The target is small ribosomal subunit protein uS10 from Geobacter metallireducens.

Target sequence: MPSQKIRIRLKAFDHKLLDQSVGEIVDTAKRTGARVAGPIPLPTIINKYCVLRGPHVDKKSREQFEIRTHKRLIDILDPTQQTVDALMKLDLSAGVDVEIKL

Starting antibody Fv, with heavy chain (HC) and light chain (LC) each numbered sequentially: VH: EVKLVESGGGLVKPGGSLKLSCAASGFTFSRYYMSWVRQSPEKRLEWVAEVDPDGEDKYYPDTVTGRFTISRDNAKNILYLEMSSLRSEDTAMYYCTRLVLRGFSEIRMDYWGQGTLVTVSA VL: DILLTQSPASLSASVGETVTITCRASENIYVFLAWYQQKQGKSPQLLVYNAKKLEEGVPSRFSGSGSDTQFSLKINTLQPEDFGTYYCQHIVIGLSTFGGGTKLEIK

The predicted pose of the binder on its target:
């Protein structure tokens, strides 16, 4: 059988929550006998917004906001059933999106 | 109450194009992955497109890659499927689906629309 | 490509019987399998996800089991409303495949 790999892509607005969740995933994979490649930071997505202040608008009264989406990539190599079961039990922060690819 | 309503189906000649819409209501559309799944006249189900909540990441099977484009308008709560270079084997009922994703512990298509019929025939 | 093979393709049973439908994956898919019911003229409805987890509102007579490459849906004490077509589905982000379906008919 060829080697098995689970690819995990994480996204969050809060990079501290993201890196905390990455750490939990990496630790869980290693504790269950799997090997880990990464975490690899992926390009941050920056969305800029312009918001008008109140009902009277001029160029100087405008504010700009940035929303940054931070991303990480983790490959879990040769995961076991115990690896998957342990990952399924993780309680990751609500602000972190997790995508799994087999 | 979650609602997904597809529209835009119809009869199209081979090689033609069609754009499907799915109007979503009853939930925060911009927080969910969305997918399109089609059902052939032989009742076989096939996933054909998926898009993340931001509209940034899009996924397709090889059967439709290069011909189908999924997109979303989060301001209007509408999911789209643009289909080009249509073939007779694309004839199917097209369903809009909501995808629930919660960490590692949940992934499922929990709501499906009623579907819109696409017929590709000379 | 991951292929899902459902068996049987069709099944006749009486109300009150217990039936089991199987789904076999061509590769290890761990627990990433769901089951759907489709009644004539309707869209599919979710029954089970992650192989064994019952969707809210689904009767407890439905149960899923299995992992890796072998999965089953069991329906205890069939009711008249249980007749229709059942599909298994492998689902992760960016990939979903369905089994060929099992038609459950009343005997």
């Amino acid at each position: 059988m060829p080697s098995q790999k689970i690819r995990i892509r994480l996204k969050a607005f809060d990079h501290k929550l993201l890196d905390q969740s990455v750490g939990e995933i990496v630790d869980t994979a290693k504790r269950t006998g799997a090997r880990v490649a990464g975490p690899i930071p992926l390009p941050t997505i920056i969305n800029k917004y312009c918001v008008l202040r109140g009902p009277h608008v001029d160029k100087k009264s405008r504010e700009q906001f940035e929303i940054r989406t931070h991303k990480r990539l983790i490959d879990i190599l040769d995961p076991t059933q115990q690896t998957v079961d342990a990952l399924m039990k993780l309680d990751l922060s609500a602000g972190v999106d997790v995508e799994i690819k087999l | 109450e979650v609602k997904l309503v597809e529209s835009g189906g119809g009869l199209v000649k081979p090689g033609g194009s069609l754009k499907l819409s799915c109007a979503a209501s009853g939930f925060t559309f911009s927080r969910y992955y969305m997918s399109w799944v089609r059902q052939s006249p032989e009742k076989r189900l096939e996933w054909v497109a998926e898009v993340d909540p931001d509209g940034e990441d899009k996924y397709y099977p090889d059967t439709v890659t290069g011909r189908f484009t999924i997109s979303r308008d989060n301001a209007k709560n509408i999911l789209y499927l643009e289909m080009s270079s249509l073939r007779s084997e694309d004839t199917a009922m097209y369903y809009c689906t909501r995808l629930v994703l919660r960490g590692f512990s949940e992934i499922r298509m929990d709501y499906w629309g009623q579907g819109t019929l696409v017929t590709v025939s000379a | 490509d991951i292929l899902l093979t459902q068996s049987p393709a069709s099944l006749s049973a009486s109300v009150g019987e217990t039936v089991t439908i199987t789904c076999r994956a061509s590769e290890n898919i761990y627990v990433f399998l769901a089951w759907y019911q489709q009644k004539q003229g309707k869209s599919p409805q979710l029954l089970v996800y992650n192989a064994k987890k019952l969707e809210e509102g689904v009767p407890s007579r439905f149960s899923g089991s299995g992992s890796d490459t072998q999965f089953s849906l069991k329906i205890n004490t069939l009711q008249p409303e249980d007749f229709g077509t059942y599909y298994c589905q492998h689902i992760v982000i960016g990939l979903s495949t369905f089994g060929g379906g099992t038609k459950l008919e009343i005997k």

All structures here are models, and the effects on binding are estimates drawn from them that no experiment has tested.

## Candidate 1: HC D57 and LC F32

Two mutations, D to K at HC position 57 and F to Y at LC position 32, are together predicted to diminish binding greatly relative to the starting design, which serves as the first reference. There, HC D57 forms a salt bridge with target R9 while lying near the like-charged E99, and LC F32 rests against target I100 and L102. The candidate yields no reliable pose. A lysine facing arginine and a hydroxyl entering a nonpolar contact are both plausible liabilities, but their effects cannot be separated. Neither mutation is kept.

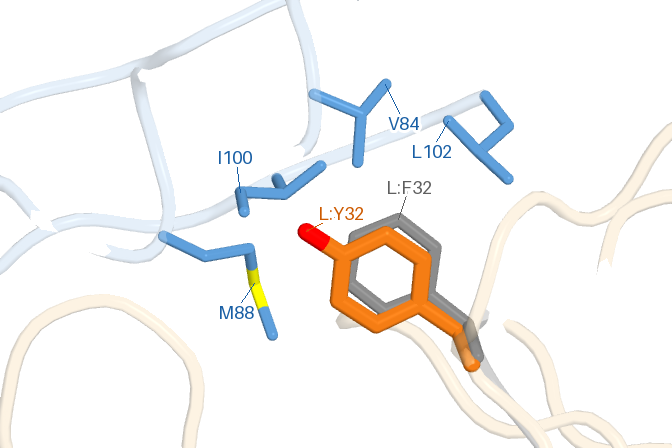
F to Y at LC position 32, superimposed on the reference pose, with the old side chain in gray, the new in orange, and target V84, M88, I100 and L102 in blue. In every panel, a dashed line is a polar contact in that particular model; the discussion ignores those that don't recur across predictions.

## Candidate 2: LC I93

Changing I to L at LC position 93, in CDR-L3, is predicted to be damaging. The backbone hydrogen bond to target I100 survives, but the side chain moves from target E99 to K101. Elsewhere, HC G103 gains a backbone hydrogen bond to target V98, while HC Y59 loses its bond to target E99 and HC F104 its contact with target I25. Even a shifted branch point appears able to unsettle the other chain. The reference stands.

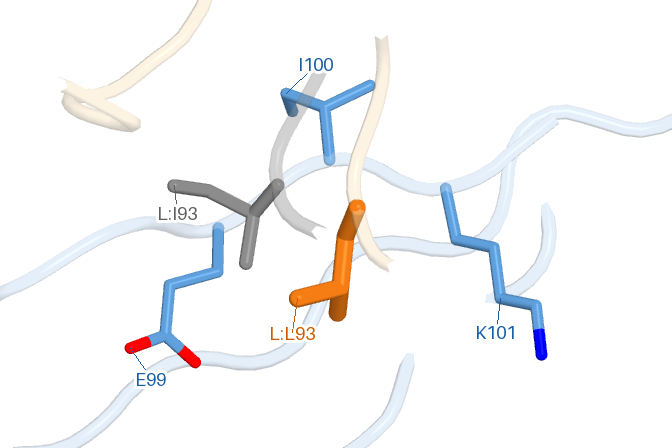
I to L at LC position 93, beside target E99, I100 and K101.

## Candidate 3: LC F32 and N50

F to L at LC position 32, combined with N to G at LC position 50, is predicted to be severely damaging. In the reference, LC F32 covers target I100 and L102, and LC N50, in CDR-L2, touches target M88. Both mutations remove material from this nonpolar contact, a possible cause of the loss, although the candidate cannot be placed with confidence. Both are dropped.

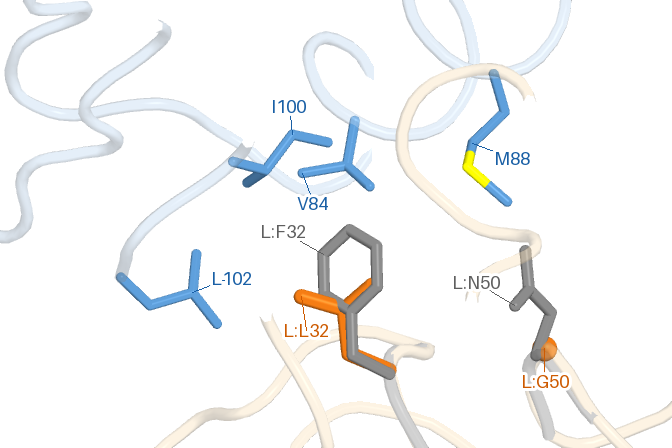
F to L at LC position 32 and N to G at LC position 50, overlaid on the reference pose near target V84, M88, I100 and L102.

## Candidate 4: LC Y30

Y to F at LC position 30, in CDR-L1, is predicted to be tolerated, with binding essentially unchanged. The ring still lies against target I6, V84 and L102, and exchanges a contact with target P79 for one with Q4. The hydroxyl therefore seems dispensable. With no clear gain, the reference keeps its tyrosine.

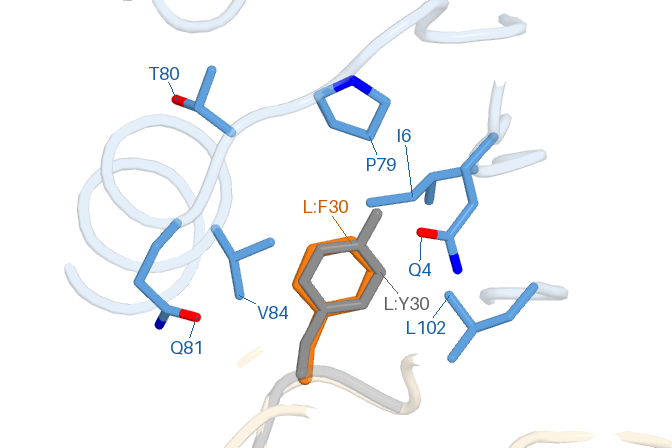
Y to F at LC position 30, among target residues including Q4, I6, P79, V84 and L102.

## Candidate 5: LC Y30 and F32

Pairing Y to F at LC position 30 with F to W at LC position 32 is predicted to boost binding. LC W32 retains the contacts with target I100 and L102 and also reaches I6 and V84. LC F30 adds target Q4 to the tyrosine's contacts, and LC N28 gains a backbone hydrogen bond to that same glutamine.

Because the mutation at position 30 is neutral alone, the tryptophan is the likely source of the gain, at least alongside LC F30. Its broad indole can presumably cover more of this aliphatic surface than a phenyl ring can. This candidate becomes the reference.

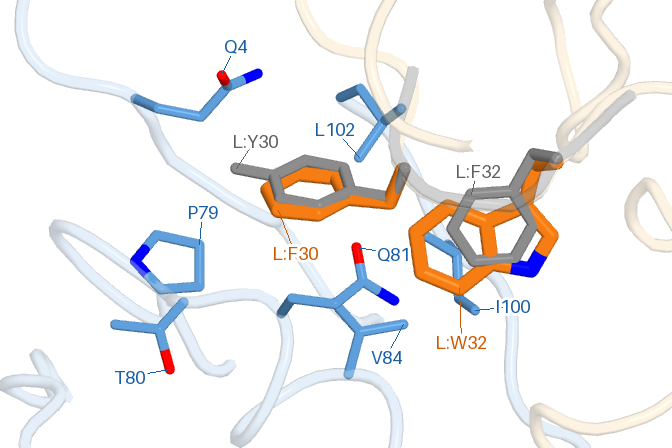
Y to F at LC position 30 and F to W at LC position 32, with target residues including Q4, P79, V84, I100 and L102.

## Candidate 6: HC F104

F to V at HC position 104 is predicted to diminish binding. This CDR-H3 phenylalanine sits in a hydrophobic pocket lined by target I8, I25, L87, M88, L92, V98 and I100. Valine keeps target I25, L87 and L92 and picks up L90, but loses M88 and the strand residues I8, V98 and I100. It seems too short to span the pocket from helices to strands. New packing nearby, such as HC S105 against target M88, does not compensate, and phenylalanine stays.

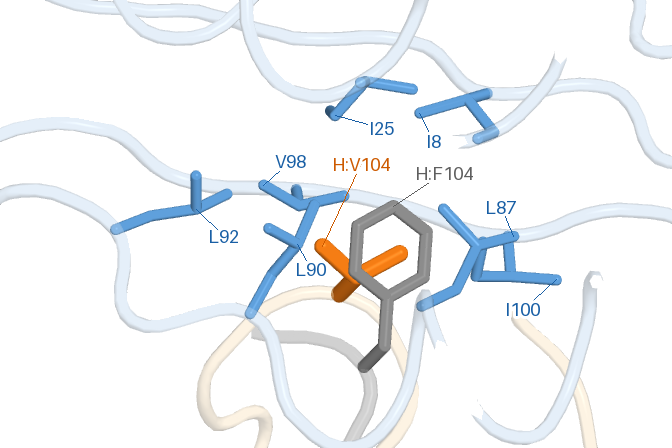
F to V at HC position 104, surrounded by target I8, I25, L87, L90, L92, V98 and I100.

## Candidate 7: HC G103

With G to W at HC position 103, binding is predicted to diminish sharply. The glycine only grazes target V98, and no dependable pose emerges for the tryptophan. Sparse contact need not mean spare room: the loop may require a small or flexible residue here to seat the neighboring HC F104. Glycine is retained.

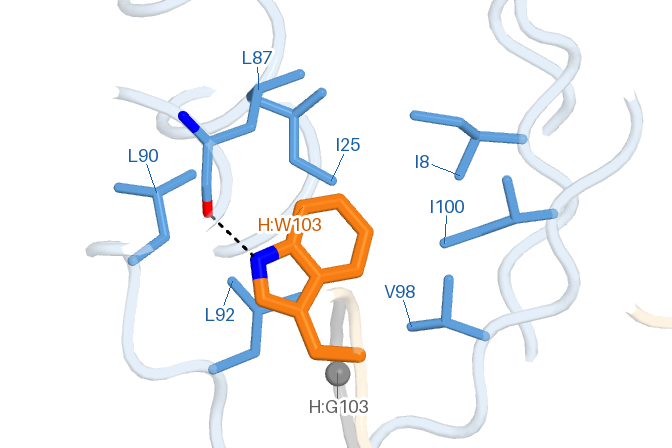
G to W at HC position 103, with target residues including I25, L92, V98 and I100.

## Candidate 8: HC L101

The mutation L to E at HC position 101 is predicted to be damaging. Leucine makes only glancing contact with target V98, whereas glutamate brings a negative charge close to target D97. HC Y33 also stops packing against target E99. Repulsion from this acidic stretch of strand is a reasonable explanation, and the mutation is set aside.

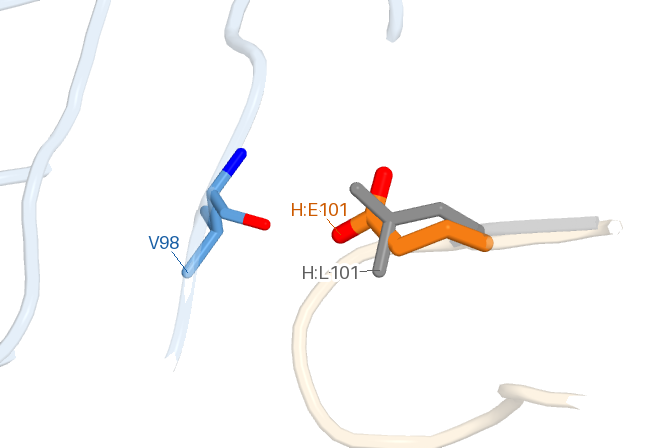
L to E at HC position 101, next to target V98.

## Candidate 9: HC F104

F to L at HC position 104 is predicted to be highly damaging. Phenylalanine fills the pocket between target I8, L87 and their neighbors, but the leucine variant has no trustworthy pose for comparison. Hydrophobicity alone appears insufficient, and the flat ring may be what fits. The contacts do not explain why leucine fares worse than the smaller valine. The reference is unchanged.

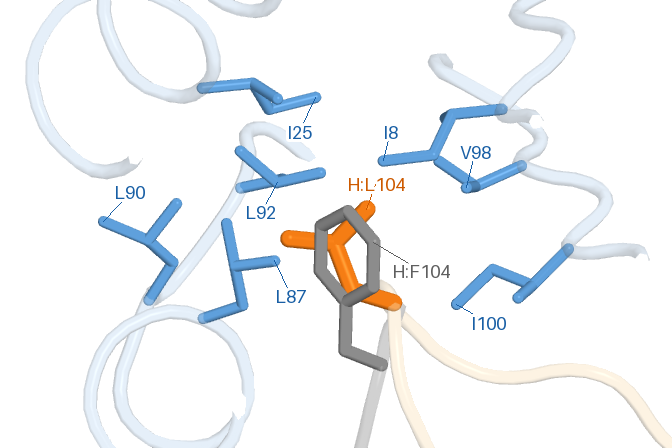
F to L at HC position 104, amid target I8, I25, L87, L90, L92, V98 and I100.

## Candidate 10: HC F104 and LC W32

Combining F to L at HC position 104 with W to F at LC position 32 is predicted to diminish binding greatly. The pair shrinks both the residue in the pocket and the ring covering target I6, V84, I100 and L102, and the binding mode is again unresolved. The leucine is already severely damaging alone, and restoring the original LC residue offers no rescue. Neither mutation is adopted.

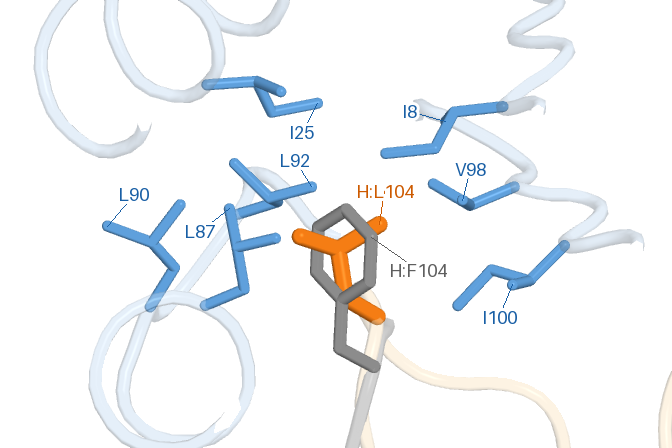
F to L at HC position 104 in this double mutant, with target residues including I8, I25, L87 and I100.

## Candidate 11: HC P53

P to K at HC position 53, in CDR-H2, is predicted to be advantageous. Proline has no persistent contact with the target, whereas lysine lies against target D97 and forms a salt bridge with it. HC E56 also gains contact with target I45. Charge complementarity probably accounts for the benefit, mirroring the penalty for glutamate near the same aspartate in candidate 8, though removing proline may also let the loop adjust. This candidate is the new reference.

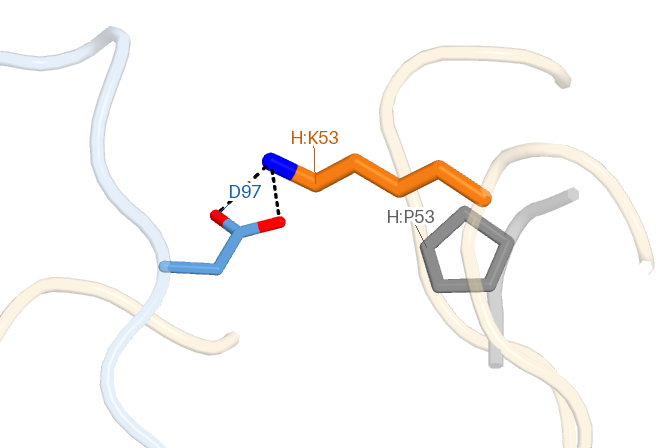
P to K at HC position 53, beside target D97.

## Candidate 12: LC I91

I to N at LC position 91 is predicted to leave binding about the same. Neither side chain engages the target consistently, which may be why a switch from nonpolar to polar is tolerated. LC W32 picks up contact with target M88 without evident benefit, and the mutation is not carried forward.

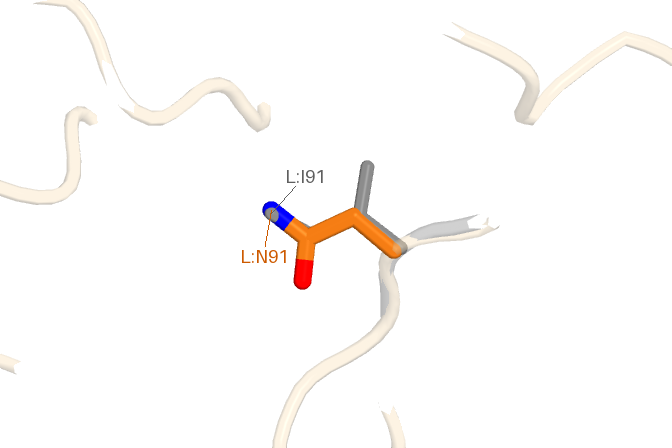
I to N at LC position 91, with no target residue near enough to show.

## Candidate 13: LC F30 and V31

Together, F to R at LC position 30 and V to D at LC position 31 are predicted to diminish binding. Arginine hydrogen-bonds to target Q4 and Q81 and still touches V84, but gives up the ring's packing against I6 and L102. Aspartate loses valine's contact with target M88 and approaches the like-charged D85. LC W32 gains target M88 but loses I6, and LC I29 parts from target L102. The new hydrogen bonds apparently cannot repay the lost packing and added repulsion, though neither mutation can be singled out. The reference holds.

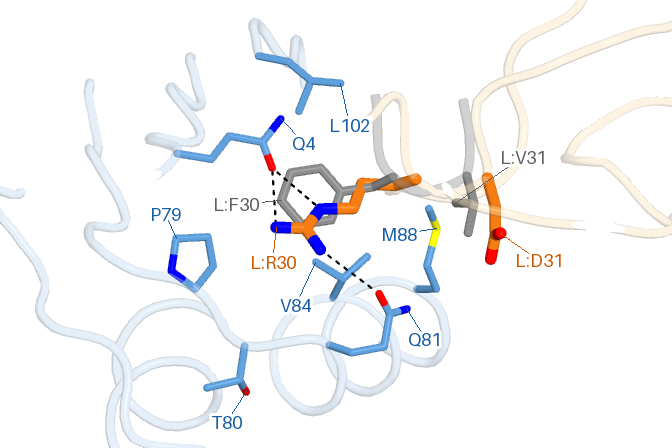
F to R at LC position 30 and V to D at LC position 31, with target residues including Q4, Q81, V84, M88 and L102.

## Candidate 14: HC Y33 and D57

Y to F at HC position 33 with D to K at HC position 57 is predicted to be severely damaging. In the current reference, HC Y33 of CDR-H1 hydrogen-bonds to target K11 and E99, and HC D57 forms salt bridges with target K11 and K71. Phenylalanine, lacking the hydroxyl, keeps no stable contact, while lysine sits near the positive target R9. HC Y59 also loses its bond to target E99. The pair seems to dismantle a polar network, with each mutation's share unknown, and is discarded.

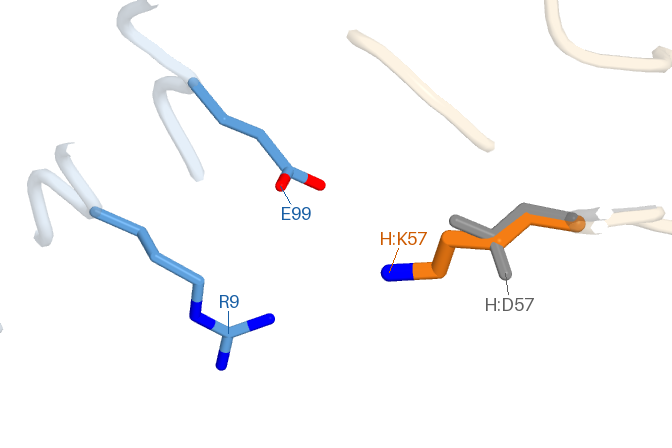
D to K at HC position 57, with the reference overlaid on the new pose near target R9 and E99.

## Candidate 15: HC D52 and S105

Introducing D to Q at HC position 52 and S to R at HC position 105 is predicted to diminish binding. Glutamine replaces a salt bridge to target K11 with a hydrogen bond. Arginine trades serine's packing against target M88 for hydrogen bonds to the backbone of M88 and L90, and LC I93 gains a backbone bond to target I100. Losing the charge pair may outweigh these additions, but the bulky arginine could also contribute. Neither is kept.

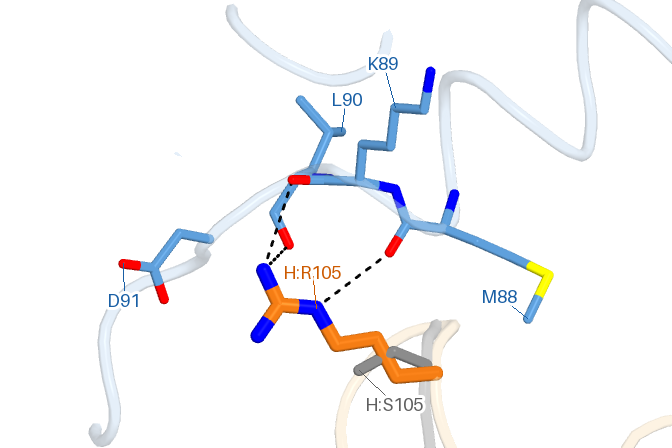
S to R at HC position 105, alongside target M88, K89, L90 and D91.

## Candidate 16: HC R31

R to D at HC position 31 is predicted to be tolerated, with no appreciable change in binding. Neither residue makes lasting contact with the target, suggesting that charge matters little at this CDR-H1 position. The reference keeps arginine.

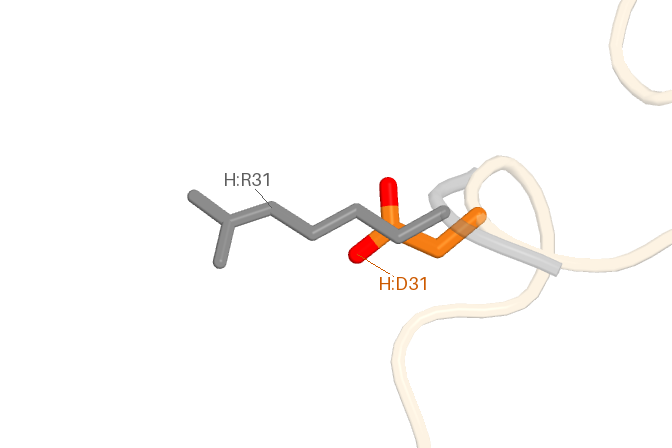
R to D at HC position 31, with no target residue within drawing range.

## Candidate 17: HC D57 and F104

D to S at HC position 57 plus F to P at HC position 104 is predicted to diminish binding substantially. Serine forfeits the salt bridges to target K11 and K71 and merely brushes R9. Proline touches target L87, L90 and L92 but leaves the strand side of the pocket unengaged. Polar and hydrophobic contacts erode together, so either may drive the loss. Both mutations are rejected.

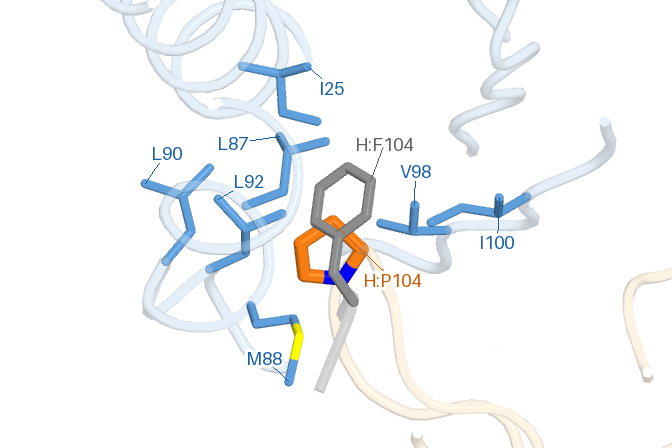
F to P at HC position 104, among target I25, L87, M88, L90, L92, V98 and I100.

## The resulting design and what the target favors

Candidate 11 is the best design overall, carrying Y to F at LC position 30, F to W at LC position 32 and P to K at HC position 53. These mutations are together predicted to boost binding greatly over the starting design, although confidence in the modeled interface is only moderate.

Final sequence: VH: EVKLVESGGGLVKPGGSLKLSCAASGFTFSRYYMSWVRQSPEKRLEWVAEVDKDGEDKYYPDTVTGRFTISRDNAKNILYLEMSSLRSEDTAMYYCTRLVLRGFSEIRMDYWGQGTLVTVSA VL: DILLTQSPASLSASVGETVTITCRASENIFVWLAWYQQKQGKSPQLLVYNAKKLEEGVPSRFSGSGSDTQFSLKINTLQPEDFGTYYCQHIVIGLSTFGGGTKLEIK

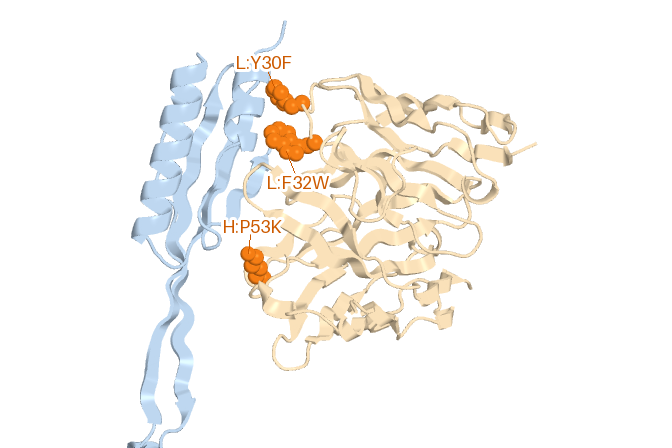
The whole final complex, with the target in pale blue, the binder in pale orange and the side chains that differ from the start as orange spheres.

The predictions favor aromatic side chains on the target's nonpolar surfaces. Phenylalanine at HC 104 spans the pocket between helices and strands, with glycine beside it at HC 103. Tryptophan at LC 32 and an aromatic ring at LC 30 cover the patch formed by target I6, V84, I100 and L102, and isoleucine is preferred to leucine at LC 93.

On the polar face, they favor matched charges and hydrogen bonds: lysine at HC 53 opposite target D97, aspartates at HC 52 and 57 near target K11, and tyrosines at HC 33 and 59 reaching target E99. Support for the aspartates and tyrosines is less direct, resting on modeled contacts and, except for HC Y59, paired mutations.

They disfavor smaller aliphatic residues at HC 104, bulk at HC 103, an acid near target D97 and, judging from paired mutations, lysine at HC 57 or charges at LC 30 and 31. HC 31 and LC 91, which lack steady contacts, accept the mutations tried without predicted gain or loss.